Nanobody variants against a Pasteurellaceae plasmid stabilization system protein

The target, a plasmid stabilization system protein from Pasteurellaceae or possibly one domain of it, is: MANLILTTQAENDIDEIIDNVVEFTGYEQSGIKLHTDIFKKLKLLEFMPTIGITRNDGTRETFVRNYRIVYEIIEEDIFIITIIHTRRLYPRPS

The starting nanobody (VHH), of 121 residues, is: EVQLVESGGGLVKPGGSLRLSCAASGFTIGELIMAWFRQAPGKEREFVSAIDGYGNTYYVDSVKGRFTISRDNAKNSLYLQMNSLRAEDTAVYYCAALYVVPGTYKSYSYWGQGTLVTVSS

Structure prediction before any mutation:
């Protein structure tokens, strides 16, 4: 089975995404549901790392709601590089 | 008590069809990730197909177009329709459920006992 590893950037991205949604809605439950949806998708990646499509830079991407999960597979490990809203640019502008 | 019980396995000729069932008890499958895995003799268990709580389906490349995963929430059951079976599909097929504890990093996976599918002339 593949090991899924959240990078520090991806952990921070998840926290920021959750905080923003709770602030927008005013309800903690919206954050719990989104967190759950994100982690369900991450767990599915452990089952089938190739569900995402390959990007030009060799990383892969898949989606949960309006968020893009960018990841790469290195020696059977799955590294979650970032999680970013689909309306934001990736790779990030310099 | 959580249980997943697979059924529907058997012997089938190449090109034939089988429908696997997985009955869940002790929990409701409707919003979980449900999946099928298989293990051929001498090989590691491999992912076959999954269905998430939104109804999206996922398949390993080798079964795309031949297998169809589905869920019946009223019967609390998961299915795998297997068409155009090949000898390479011979394996014990396992039903699995993934539960992610809301608001936490914790998850639990639950597995059935397996059902044997043999594809042979």
């Amino acid at each position: 089975m593949a090991n899924l590893i959240l990078t520090t950037q991806a952990e921070n991205d998840i926290d920021e995404i959750i905080d923003n949604v709770v602030e927008f809605t005013g309800y903690e439950q919206s954050g719990i549901k989104l967190h759950t949806d994100i982690f369900k998708k991450l767990k599915l990646l452990e089952f089938m790392p190739t569900i995402g499509i390959t990007r030009n830079d060799g990383t892969r991407e898949t989606f949960v709601r309006n968020y893009r999960i960018v990841y790469e597979i290195i020696e059977e490990d799955i590294f979650i590089i970032t999680i970013i809203h689909t309306r934001r640019l990736y790779p990030r502008p310099s | 008590e959580v249980q997943l019980v697979e059924s529907g396995g058997g012997l089938v000729k190449p090109g034939g069809s089988l429908r696997l069932s997985c009955a869940a008890s002790g929990f409701t499958i409707g919003e979980l990730i449900m999946a099928w895995f298989r293990q051929a003799p001498g090989k590691e268990r491999e992912f076959v197909s999954a269905i998430d709580g939104y109804g999206n389906t996922y398949y390993v490349d080798s079964v795309k177009g031949r297998f169809t995963i589905s869920r019946d929430n009223a019967k609390n059951s998961l299915y795998l329709q297997m068409n155009s079976l090949r000898a390479e599909d011979t394996a014990v097929y396992y039903c699995a459920a993934l539960y992610v504890v809301p608001g936490t990093y914790k998850s639990y996976s639950y597995w059935g006992q397996g059902t044997l599918v043999t594809v042979s002339s």

The site is mostly helical, running from I32 to F47 of the target, with M1, M48, I51 and R65 in nearby loops. The binder's CDR1 meets target K40, its CDR2 reaches target D37, K41, L44 and I51, and its CDR3 lies over target F39, K40, K43 and F47. Two framework residues, binder F37 and F47, also rest against the target's F47. Numbering is sequential along each chain and follows no antibody scheme.

All structures and binding effects here are computed rather than measured. Each candidate is made by substitution in the incumbent, the best binder so far.

The first candidate, E31D in CDR1, ranks about level with the start, which remains the incumbent. The glutamate has a backbone hydrogen bond to target K40, whereas the aspartate only grazes that lysine. The charge is conserved, which may be why the change matters so little.

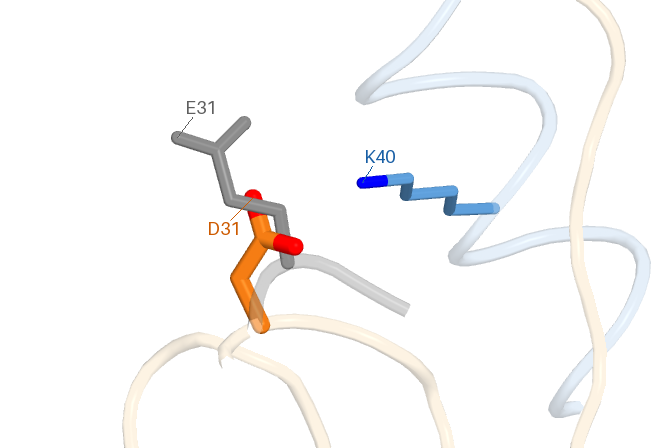
E31D beside target K40, with the old side chain in gray, the new one in orange and target residues in blue. These views use one predicted model apiece and draw its polar contacts as dashes; the text follows the consensus of the predictions, so the two can differ.

Combining I33M in CDR1 with Y54Q in CDR2 gives a predicted loss. In the incumbent, I33 leans on target K40, while Y54 lies against target D37 and hydrogen-bonds to it. The candidate cannot be placed reliably on the target, so its contacts are unknown, and either substitution could be responsible.

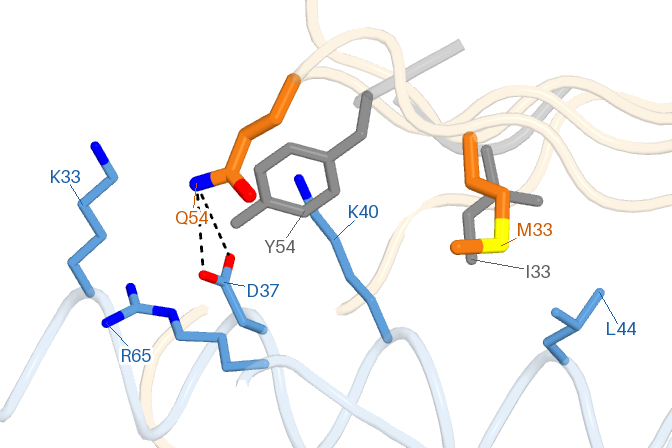
I33M and Y54Q with target K33, D37, K40, L44 and R65.

T104H, in CDR3, is disfavored by the calculation. The threonine makes only glancing contact with target H35, and the histidine variant has no dependable binding geometry. A ring may be too bulky here, though the contacts do not establish that.

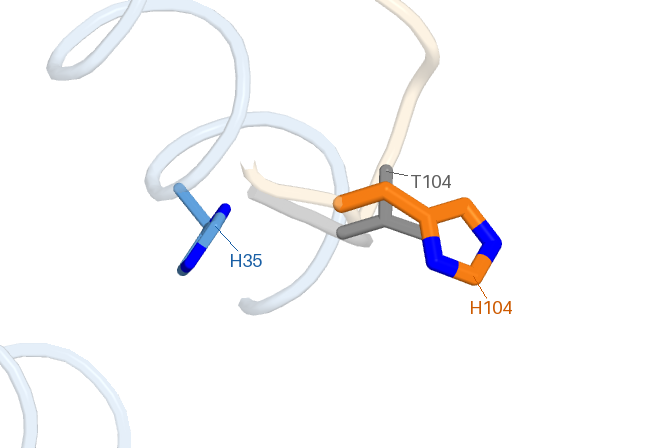
T104H next to target H35.

With V100W in CDR3, predicted affinity decreases. The valine sits against target F39 and K40, where a small hydrophobic group can meet both an aromatic ring and the aliphatic stem of a lysine. No trustworthy pose emerges with tryptophan, which plausibly needs more room than this spot offers.

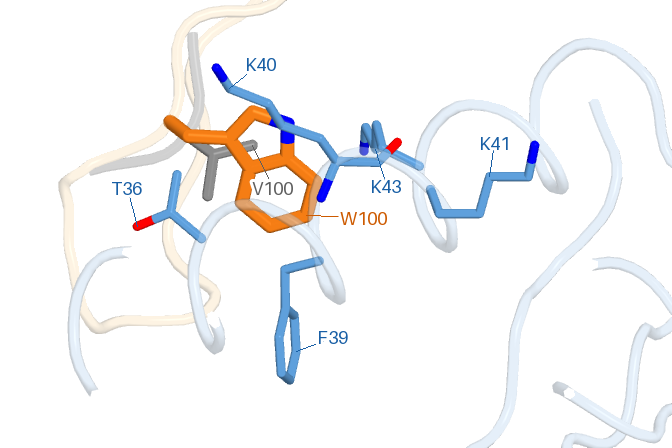
V100W laid onto the earlier design's pose, among target T36, F39, K40, K41 and K43.

The CDR2 pair A50M and Y54D ranks lower, so the start is still the incumbent. Binder A50 just reaches target L44, and Y54 engages target D37. Methionine might crowd the leucine and aspartate might repel D37, but the candidate's placement is too uncertain to test either idea.

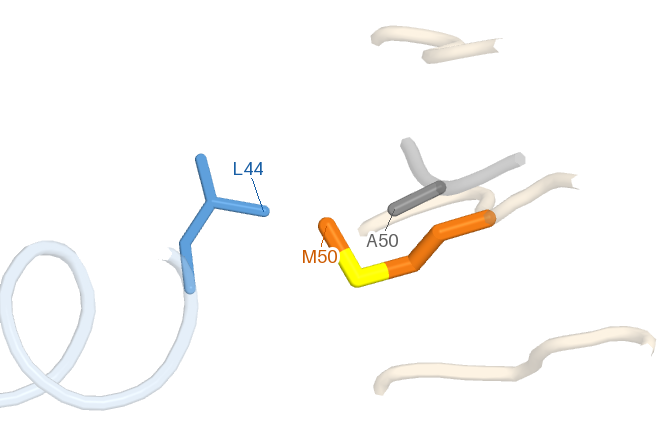
A50M beside target L44.

L98Y in CDR3 brings a predicted gain and becomes the incumbent. The leucine contacts target K43 and F47, while the tyrosine lies along target K40 and K43, and the whole binder shifts. Binder A35 now meets target F47, and binder Y105 trades target F39 for I32. The gain comes although binder Y58 loses its hydrogen bond to target K41 and binder E44 approaches the like-charged target E76. With so much moving, the benefit may lie in the new seating as much as in the ring.

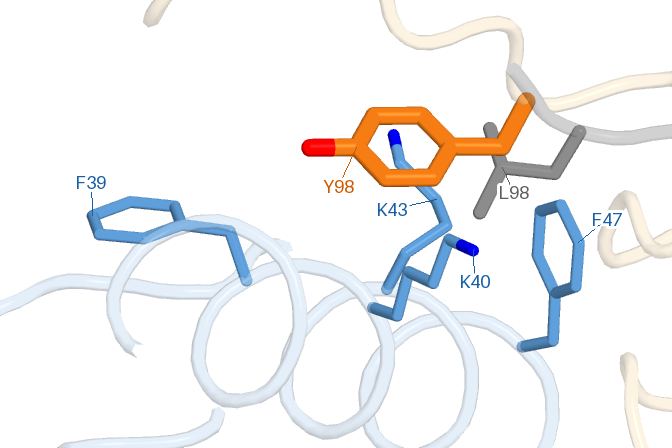
L98Y with target F39, K40, K43 and F47.

On this background, G103M in CDR3 makes the modelled interface deteriorate. The glycine skims target Q29 and I32, whereas methionine settles against target I32 and H35 and adds a backbone hydrogen bond to H35. The pose moves again, and despite other new contacts, binder Y98 loses target K40 and binder Y105 loses target I32 and H35. The added side chain appears to win its contacts at its neighbours' expense.

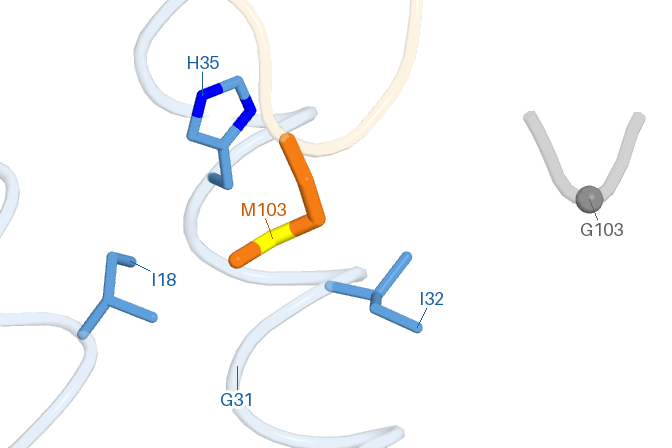
G103M with target I18, G31, I32 and H35, the old binder laid onto the new pose.

Y98I ranks higher and is carried forward. Isoleucine gives up the tyrosine's contacts with target K40 and K43 and rests on target F47, a natural partner for a branched hydrocarbon. As the binder resettles, its Y54 regains packing against target D37, its V100 returns to target F39, and its G103 forms a backbone hydrogen bond to target T36. Binder I33 and A35 leave target F47, but binder E44 also moves away from target E76. The advantage probably reflects this wider fit.

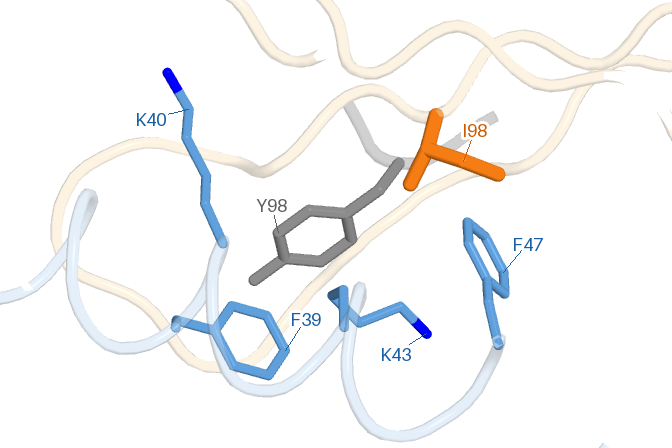
Y98I with target F39, K40, K43 and F47.

Y58F in CDR2 together with I98H produces a large predicted loss. In the incumbent, Y58 covers target L44 and I51 and I98 covers target F47; the candidate finds no reliable pose. One substitution removes a hydroxyl and the other puts a polar ring at a hydrophobic contact, and their effects cannot be separated.

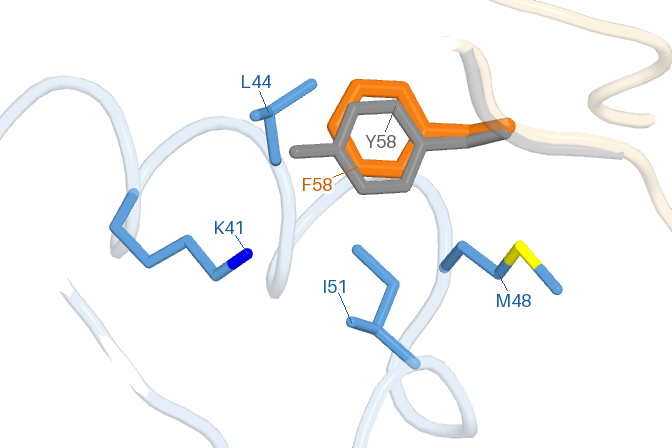
Y58F laid onto the earlier design's pose, with target K41, L44, M48 and I51.

Y105P in CDR3 leaves predicted affinity essentially unchanged, and the incumbent stays. The tyrosine touches target L6, H35 and F39 and hydrogen-bonds to H35, while proline keeps only F39. Target K43 meanwhile exchanges binder S107 for binder I98. Either the tyrosine's extra contacts are worth little, or a stiffer loop compensates for them.

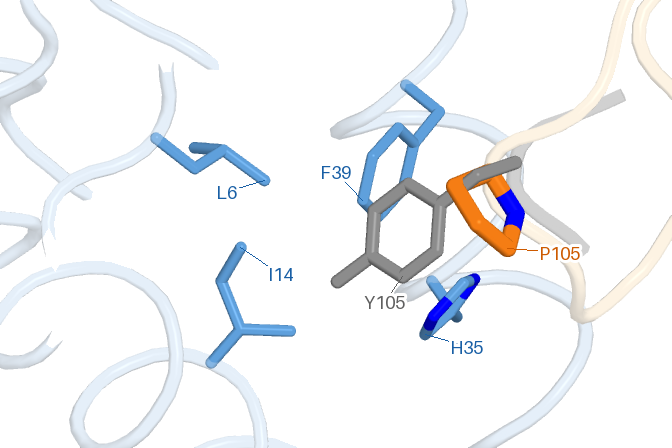
Y105P with target L6, I14, H35 and F39.

G53D in CDR2 combined with Y105P is favored by the calculation, and both enter the incumbent. The proline behaves as before. Glycine 53 has no persistent partner, but the aspartate forms salt bridges with target K33 and K40 and lies against K40, apparently outweighing its closeness to the acidic target D37. Since Y105P alone is neutral, the gain most likely comes from the aspartate, at least with proline present.

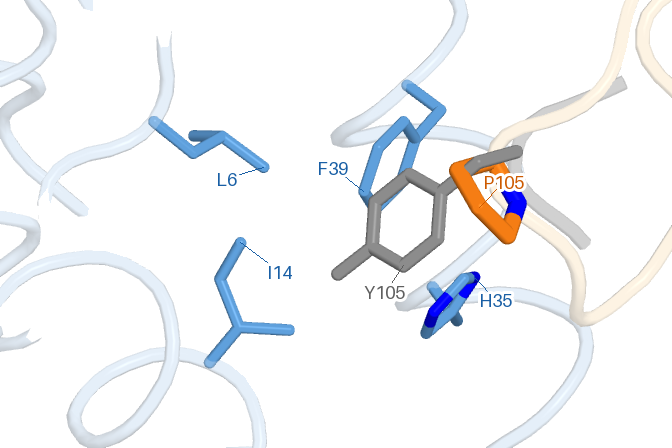
The Y105P substitution among target L6, I14, H35 and F39.

The modelled interface deteriorates with Y54G and P105F. Phenylalanine reaches target L6, H35 and F39, much as tyrosine does at 105, but glycine at 54 abandons target D37. Binder E31 also loses its backbone hydrogen bond to target K40, binder D53 its bridge to target K33, and binder I98 its contact with target K43. A more flexible CDR2 is one possible cause, although neither substitution is tested alone.

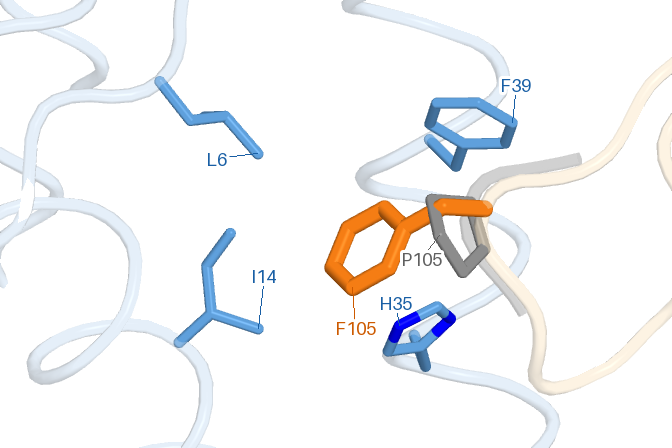
P105F with target L6, I14, H35 and F39.

Y54R ranks about the same as the incumbent and is not kept. Arginine replaces the tyrosine's hydrogen bond and packing at target D37 with a salt bridge. It also comes close to the positive target R65, while binder D53 loses its bridge to target K33 and binder Y58 its hydrogen bond to target K41. The attraction and the costs may roughly cancel.

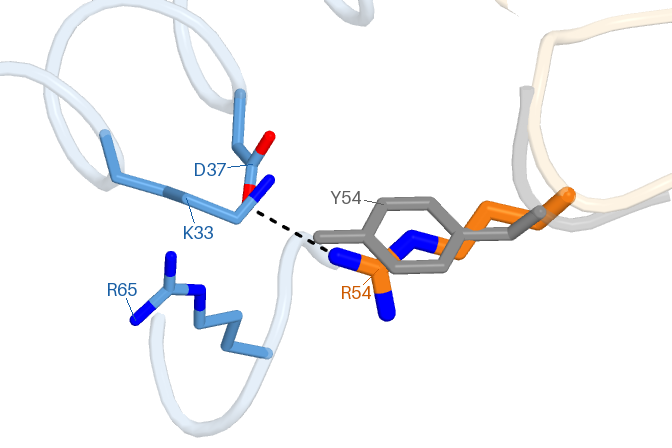
Y54R with target K33, D37 and R65.

Predicted affinity decreases with G103L. The glycine's backbone hydrogen bond to target T36 gives way to a leucine contact with target I32. Both methionine and leucine thus reach I32 and rank lower, suggesting that this position needs the small size or backbone freedom of glycine.

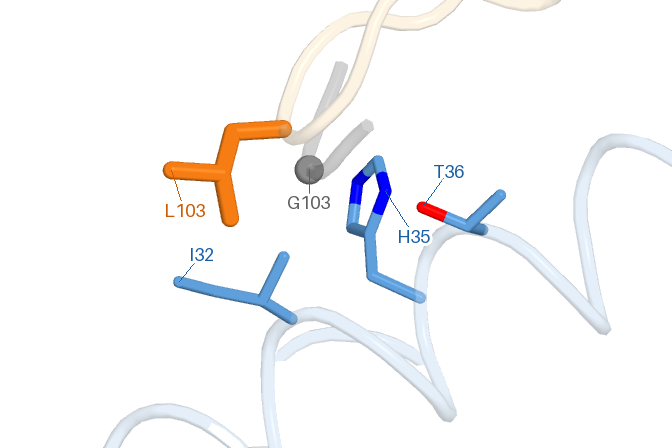
G103L with target I32, H35 and T36.

Y54L and Y59D, both in CDR2, make no appreciable difference to the ranking, and the incumbent stands. Leucine lets go of target D37, binder D53 loses its bridge to target K33, and binder residue 59 stays at the fringe of target M48. Unless the two substitutions offset each other, neither the D37 contact nor the K33 bridge seems essential.

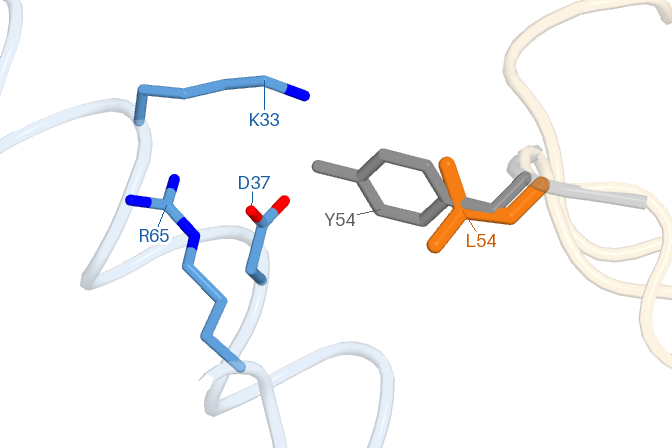
Y54L with target K33, D37 and R65.

The calculation is indifferent to T104S, so threonine stays. Both side chains only brush target H35 and F39, and the methyl group that distinguishes them appears to contribute little.

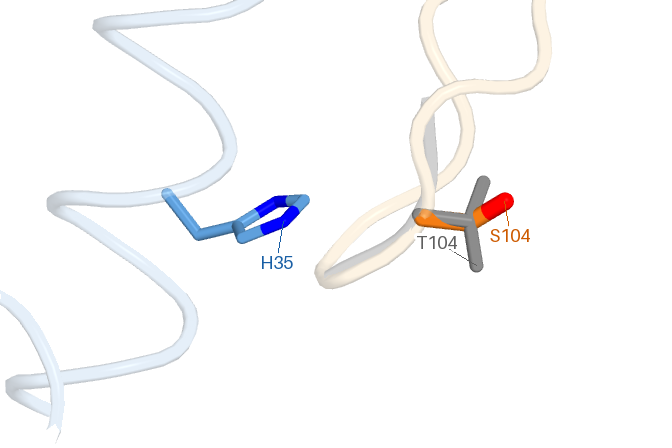
T104S next to target H35.

V100L gives a predicted loss. Leucine contacts target F39 and K40 just as valine does, so the local contacts do not explain the result. Binder Y58 loses its hydrogen bond to target K41, but that also happens in candidates that rank no lower. Taken with V100W, the outcome suggests a space fitted to valine.

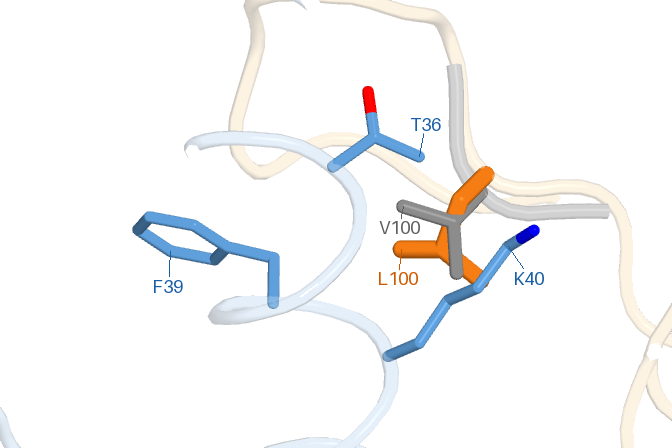
V100L with target T36, F39 and K40.

E31Y with I98Y is strongly disfavored by the calculation. Binder Y31 keeps the backbone hydrogen bond to target K40, Y98 keeps the contacts with target K43 and F47, and Y58 loses its bond to target K41, which hardly accounts for so large a drop. Removing a negative charge near target K40 may matter, and tyrosine at 98 has already ranked below isoleucine, but the share of each is unknown.

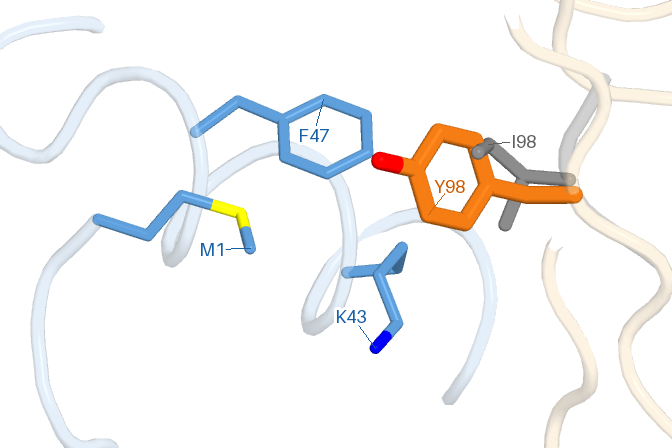
I98Y with target M1, K43 and F47.

The best design overall carries G53D, L98I and Y105P relative to the start and ranks far higher in the calculation. Its interface is predicted with confidence, and its sequence is: EVQLVESGGGLVKPGGSLRLSCAASGFTIGELIMAWFRQAPGKEREFVSAIDDYGNTYYVDSVKGRFTISRDNAKNSLYLQMNSLRAEDTAVYYCAAIYVVPGTPKSYSYWGQGTLVTVSS

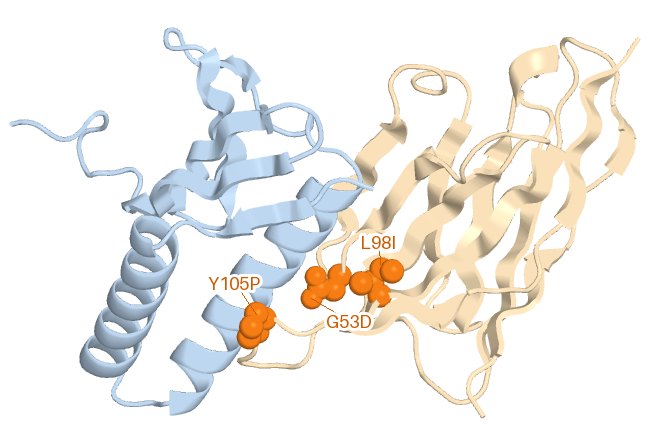
The final complex, with the target in pale blue, the binder in pale orange and the side chains that differ from the start as orange spheres.

The predictions favor a binder that covers the hydrophobic face of this helical site with closely fitted side chains. At binder position 98, against target K43 and F47, isoleucine ranks above tyrosine and tyrosine above leucine. Valine is preferred at 100, against target F39 and K40, and glycine at 103, where the backbone bonds to target T36. Binder I33, F37, F47 and Y58 complete the cover over target L44, F47, M48 and I51, although none is varied alone.

At the polar end, the predictions favor an aspartate at binder position 53, within reach of target K33 and K40. Binder positions 54 and 105 allow more latitude, and conservative changes at 31 and 104 are neutral. The substitutions to avoid are those adding bulk at 100, 103 or 104, and above all the pairs Y58F with I98H and E31Y with I98Y, which give the largest predicted losses.